The binder, a nanobody, covered a mostly helical surface of a Bacteroidota protein annotated as Zn-ribbon-containing and possibly RNA-binding. Methionine, isoleucine and leucine side chains formed a hydrophobic patch there, with charged and polar residues close by. All structures and binding outcomes here were computed, and none was measured experimentally.

Target sequence: MKKEHTARRADTYTLKEAISELLNAYKLRGKFNETYLVASWSRIMGTAIANRTGRIYISNRKLFVQITSAPLKNELAMSKSKIIEILNREAREDVLDDVIFI

Starting nanobody: QVQLQESGGGLVQAGGSLRLSCTTSGLTSNIKVLSWFRQAPGEEREFVGAILRADDGTDYADSVKGRFTISRDNAKNTFYLQMNSLKTEDTAVYYCAASTLLFPKPEEEYAYWGQGTQVTVSS

Folding the sequences together gives this model.
Amino acid sequence: MKKEHTARRADTYTLKEAISELLNAYKLRGKFNETYLVASWSRIMGTAIANRTGRIYISNRKLFVQITSAPLKNELAMSKSKIIEILNREAREDVLDDVIFI
Amino acid sequence: QVQLQESGGGLVQAGGSLRLSCTTSGLTSNIKVLSWFRQAPGEEREFVGAILRADDGTDYADSVKGRFTISRDNAKNTFYLQMNSLKTEDTAVYYCAASTLLFPKPEEEYAYWGQGTQVTVSS
């Protein structure tokens, strides 16, 4: 049996370290998922849409996507809720609150 | 009701060309994507290519890119798969399909399907 670590009574240092590690893990996990979504846009949406895509980035839990075809932009805007659902599913967590087509 | 019917399948020599047609009826404005799939014997159905109704943007599977072209004739309610430089590996039943979603990737996102047309490429 592997011996489990027992918390020491130097609680001040251990608690601060634990909170720091939790915040770092949360920040790293969030950043990884954003990078994953940007890199995955072409795979998820297909080449026809990706070829009409300019700038793409995430800010404040919103995905901003420049679409260079006005008719396509309108169709994507009308499908926003489904797109958010699919993108969050691909990230395996609730990363996005909104998608903005510019 | 949305209905799709393929035609133009047949036997062709390797290196040859063939054009498939998909005649559509009842196509409503909420149909966003028209696509071709194929299924070889003993294989899963695979994506071949798609055309977006909004701006005629196209997407193709890597295995057919450069050899196959999708186009539309709205006056005839028909879209086409032009297949050039055919290989024996292209032998399959070809299906046309339509979706109300802009994600043409998995076949389960397609609500409307044709019956299929056989394409056989002999060496």

Numbering runs sequentially along each chain, not by an antibody scheme. At the start, binder K32 in CDR1 formed a salt bridge with target E75. CDR2 reached target T47, A48, R52, S69, P71 and L72, while CDR3 placed L102 and F103 against the helices.

## Mutant 1: A54N

A54N was predicted to be severely damaging. In CDR2, A54 had rested against target P71, and with asparagine the binder could not be placed reliably. A larger, polar side chain may fit poorly against the proline ring. The starting sequence remained the working design.

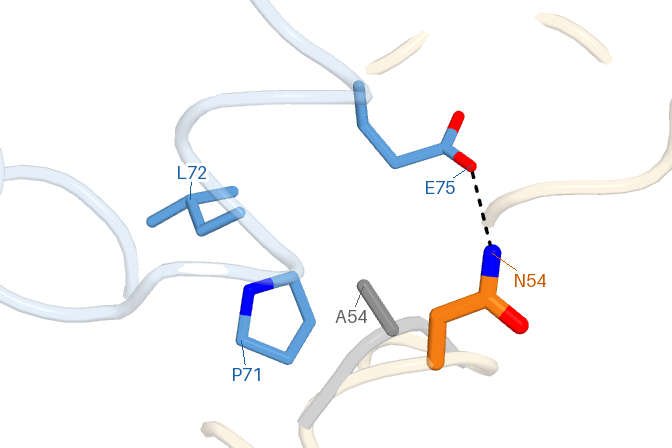
A54N beside target P71, L72 and E75, with the old side chain gray, the new one orange and target residues blue. These views use one predicted model apiece and draw its polar contacts as dashes; a bond that most other predictions lack is treated as absent in the text.

## Mutant 2: L52F + L102N

Predicted binding was weaker with L52F + L102N, and the pair was dropped. Binder F52 kept the leucine's contacts with target A48 and L72 and added I49. Binder L102 had packed against target E75 and L76, whereas N102 only grazed them. Lost hydrophobic packing was a plausible cause, although the two mutations were not separated.

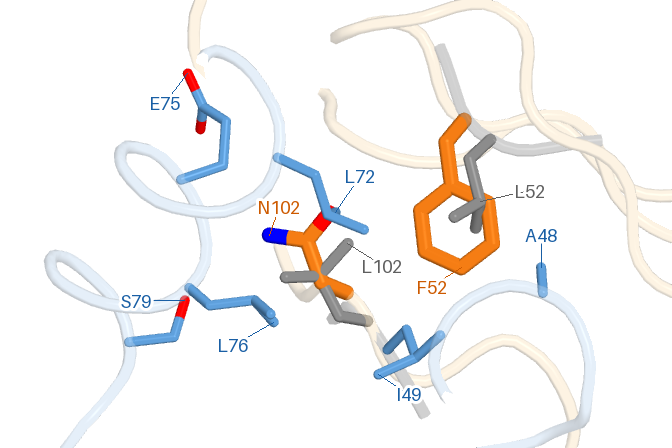
L52F and L102N with target A48, I49, L72, E75, L76 and S79.

## Mutant 3: K32S + L52W + D55Q

K32S + L52W + D55Q was predicted to diminish binding greatly and was discarded. No dependable binding mode emerged. The mutations removed the charges that paired with target E75 and R52, and put a bulky indole where leucine had met target A48 and L72. Any of these could have contributed.

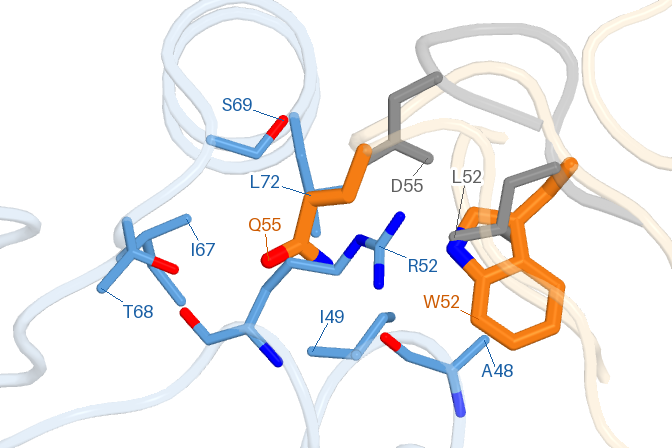
L52W and D55Q laid onto the earlier pose, near target A48, R52, S69 and L72.

## Mutant 4: F103Y

F103Y was predicted to be tolerated, with binding essentially unchanged. Like phenylalanine, tyrosine lay against target M45, I83 and I86, and binder L102 gained contact with target L72. The shared aromatic ring seemed to do the work, with no evident benefit from the hydroxyl. The working design kept F103.

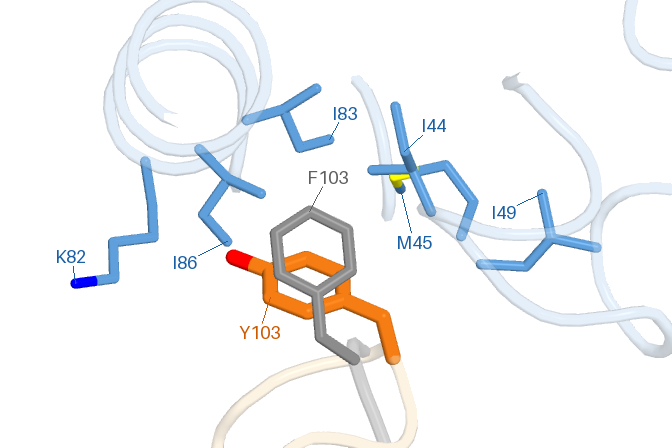
F103Y among target M45, I49, K82, I83 and I86.

## Mutant 5: T58W + P104L

The T58W + P104L mutant was predicted to bind more weakly and was set aside. Binder T58 had only brushed target A48, as had binder P104 with target M45, and the mutant's placement was uncertain. Such light contacts explained little, though added bulk or a less rigid CDR3 might have mattered.

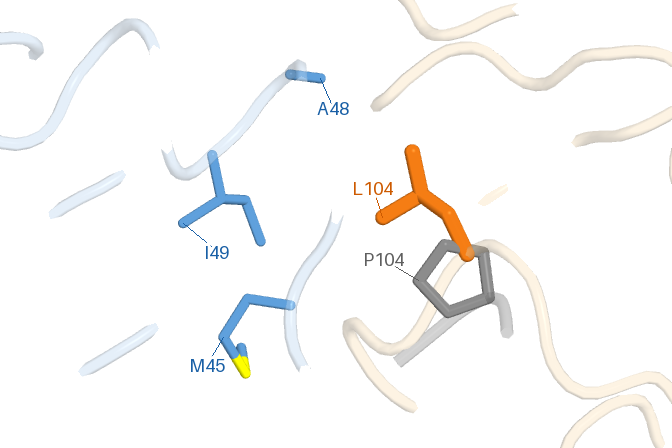
P104L near target M45, A48 and I49.

## Mutant 6: D59Q + K105E

D59Q + K105E was predicted to be advantageous and became the working design. In CDR2, D59 had packed against and hydrogen-bonded to target T47. The longer, neutral glutamine lay across target G46, T47 and A48, hydrogen-bonding to the backbone of the latter two. Binder position 105 in CDR3 had no consistent contact before or after, though a negative charge might have suited target K82 and R89. Neither mutation could be credited alone.

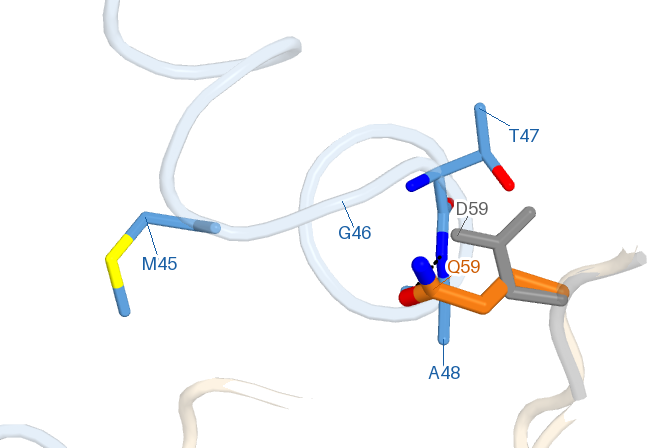
D59Q beside target M45, G46, T47 and A48.

## Mutant 7: D55Y

With D55Y, predicted binding was much weaker, so D55 stayed. The aspartate had formed a salt bridge with target R52 and a hydrogen bond to target S69. Tyrosine instead leaned on target R52 and L72 and hydrogen-bonded to the target A48 backbone, while binder Q59 lost its packing against target T47. The new contacts apparently could not replace a compact carboxylate paired with arginine.

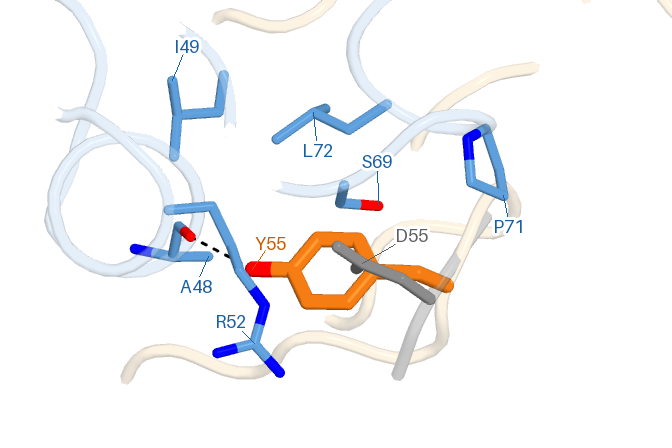
D55Y with target A48, R52, S69 and L72.

## Mutant 8: R53T + L102F + P106R

R53T + L102F + P106R was predicted to boost binding, and all three mutations were carried forward. Binder F102 retained contact with target E75 and L76 and also reached L72. Binder positions 53 and 106 had no persistent target contact in either form.

Elsewhere, the backbone of binder T58 gained hydrogen bonds to target T47 and A48, and binder F103 gained packing with target I49. Binder Q59 lost its contacts with target G46 and T47. The loops may have resettled, but this mutant did not show which mutation helped.

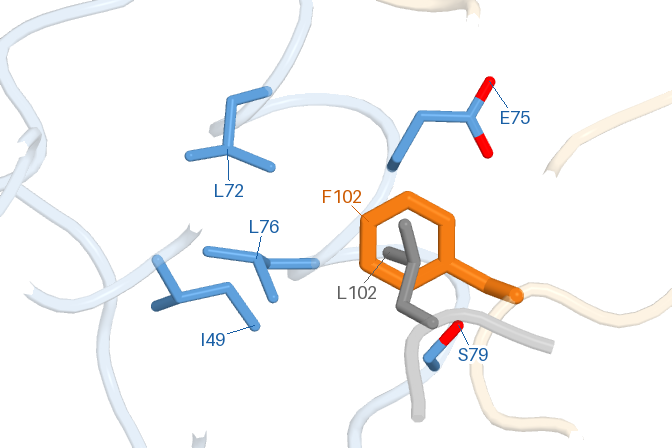
L102F near target I49, L72, E75, L76 and S79.

## Mutant 9: L52V + F103Q

L52V + F103Q was predicted to be damaging and was not kept. Binder F103 had contacted target M45, I49, L76, S79, K82, I83 and I86, of which glutamine retained only I86. The shorter binder V52 scarcely reached target A48. Binder A54 also traded target P71 for L72 and E75. Reduced coverage of the hydrophobic patch, through either mutation or both, was the likely cost.

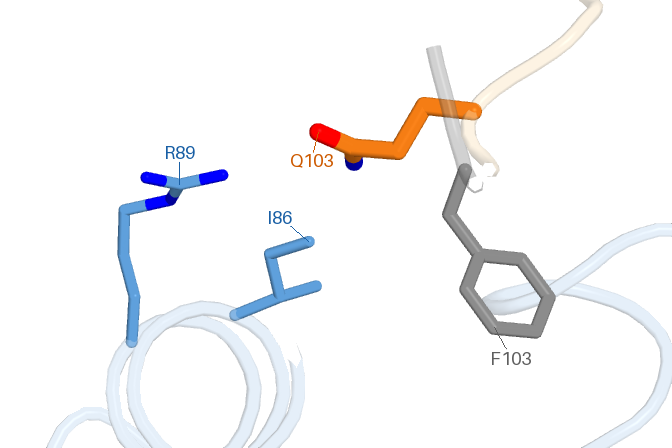
F103Q near target I86 and R89, with the old binder laid onto the new pose.

## Mutant 10: F102L

The reversion F102L was predicted to bind more tightly and became the working design. Leucine kept the packing against target E75 and L76 but gave up L72. Binder F103 lost contact with target S79 and K82, and binder T58 lost its hydrogen bond to target T47, so the contacts did not explain the gain.

Since leucine was preferred in this background, the benefit in mutant 8 appeared to come from R53T, P106R or both, perhaps through loop shape or charge.

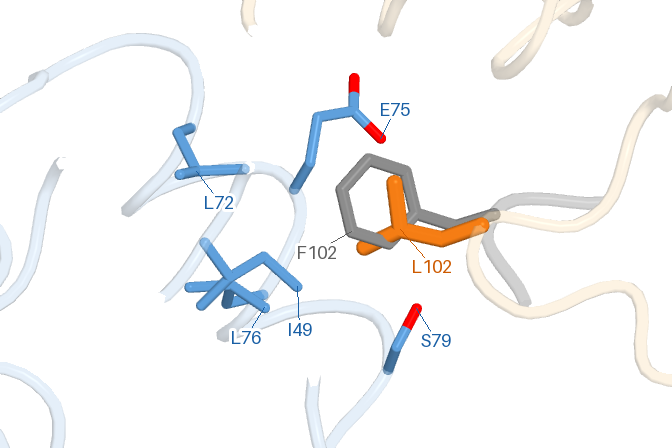
F102L with target I49, L72, E75, L76 and S79.

## Mutant 11: L102E

L102E was predicted to diminish binding sharply and was rejected. Leucine had lain against target E75 and L76, while the glutamate mutant had no convincing docked position. A carboxylate here would probably be repelled by target E75 and be costly to strip of water beside target L76.

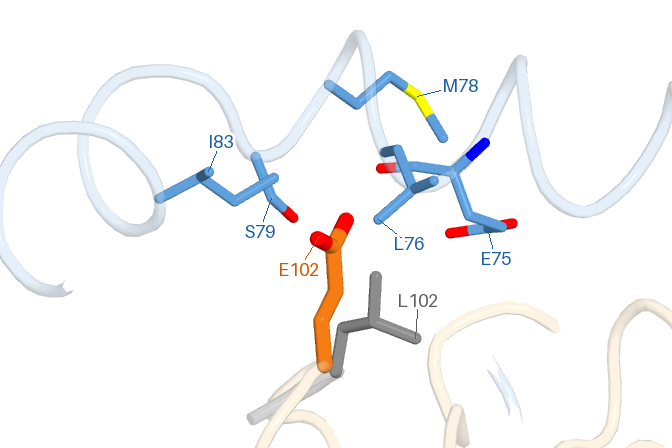
L102E laid onto the earlier pose, near target E75, L76, M78, S79 and I83.

## Mutant 12: G57M + L102M + E105Q

Predicted binding was far weaker for G57M + L102M + E105Q, leaving the working design unchanged. In that design, binder G57 skimmed target A48 and R52, binder L102 met target E75 and L76, and binder E105 by now formed salt bridges with target K82 and R89. The mutant could not be positioned with confidence. Crowding at 57, altered packing at 102 and lost charge at 105 were all possible causes.

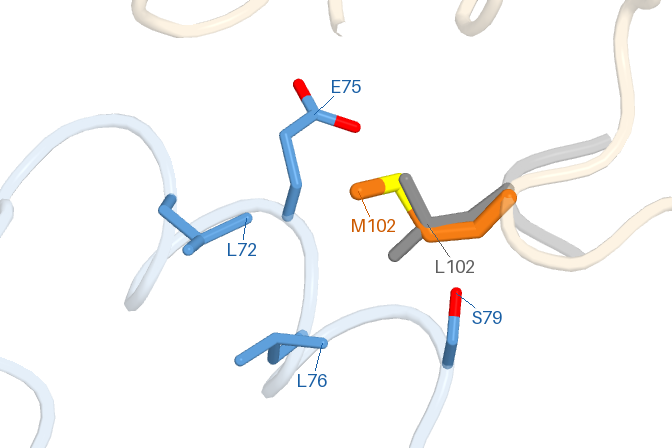
L102M beside target L72, E75, L76 and S79.

## Mutant 13: L102Q + E105D

L102Q + E105D was predicted to be highly damaging and was dropped. Leucine's packing gave way to glancing contacts with target L72, E75 and S79. Binder D105 kept the negative charge but lost both salt bridges, only brushing target K82. Aspartate may have been too short, although its effect could not be separated from that of L102Q.

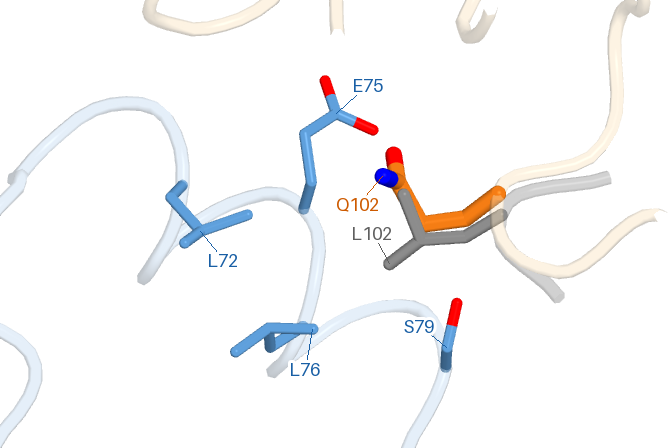
L102Q beside target L72, E75, L76 and S79.

## Mutant 14: A54S + D55N + L102V

The A54S + D55N + L102V mutant was predicted to bind much more weakly and was discarded. Its modelled complex was unreliable. Although each change was conservative, together they added polarity beside target P71, removed the charge facing target R52 and shortened the side chain meeting target E75 and L76. Their individual shares were unknown.

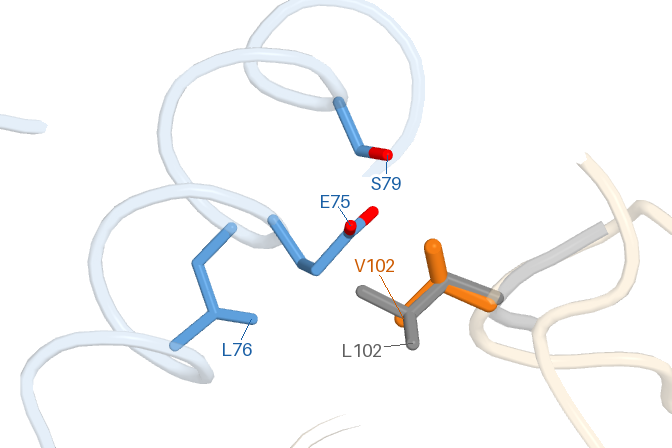
L102V laid onto the earlier pose, near target E75, L76 and S79.

## Mutant 15: L102Y

L102Y was predicted to diminish binding substantially, so L102 stayed. The binder shifted, with tyrosine contacting target I49, L76 and S79 but no longer E75. Binder F103 lost target I49 and L76, and binder E105 lost its salt bridge with target K82. The larger side chain seemed to fit only at its neighbours' expense.

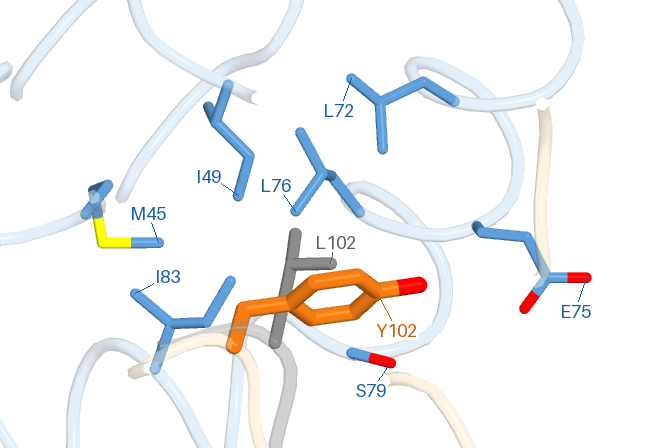
L102Y near target I49, E75, L76 and S79, with the old binder laid onto the new pose.

## Mutant 16: A54D

For A54D, predicted binding was far weaker, and A54 was retained. Alanine had touched target P71, whereas the mutant found no well-defined placement. As with asparagine, extra size and polarity probably suited this spot poorly, and nearby target E75 might also have repelled the charge.

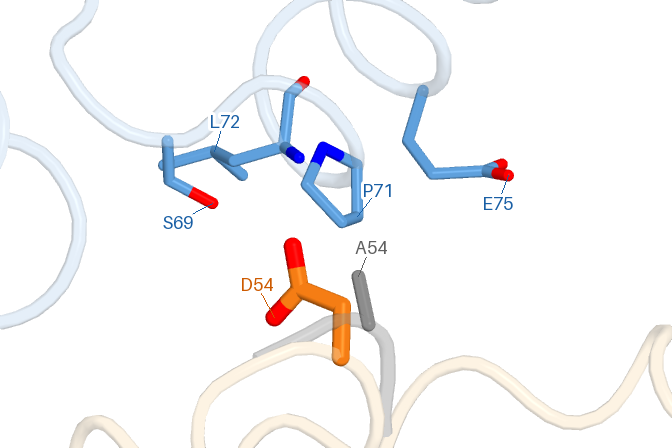
A54D with target S69, P71, L72 and E75.

## The final design and the target's preferences

The best design was mutant 10, carrying R53T + D59Q + K105E + P106R relative to the start. Its predicted binding was much stronger than that of the starting nanobody, and its interface was modelled with confidence.

Final sequence: QVQLQESGGGLVQAGGSLRLSCTTSGLTSNIKVLSWFRQAPGEEREFVGAILTADDGTQYADSVKGRFTISRDNAKNTFYLQMNSLKTEDTAVYYCAASTLLFPEREEEYAYWGQGTQVTVSS

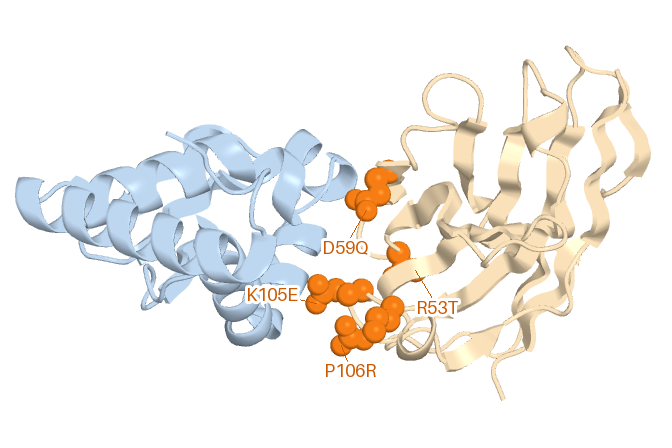
The final complex, with the target pale blue, the binder pale orange and side chains that differ from the start as orange spheres.

The predictions favored a hydrophobic centre supplied by CDR3. An aromatic ring at binder position 103 covered target M45, I49, L76, I83 and I86, and tyrosine had matched phenylalanine in the starting background. At binder position 102, leucine best suited target E75 and L76, outperforming phenylalanine, tyrosine and glutamate in direct comparisons. In CDR2, L52 covered target A48, and the small A54 fitted against target P71.

Around this centre, the favored design paired opposite charges: binder D55 with target R52, binder E105 with target K82 and R89, and binder K32 with target E75. Of these, only D55 was tested alone. Binder Q59, T53 and R106 were favored only in combinations, the last two without lasting target contacts. The predictions argued against larger polar residues at 54, replacing the aspartate at 55, and an acidic or aromatic side chain at 102. Combinations that put a polar amide at 102 or 103 also fared poorly.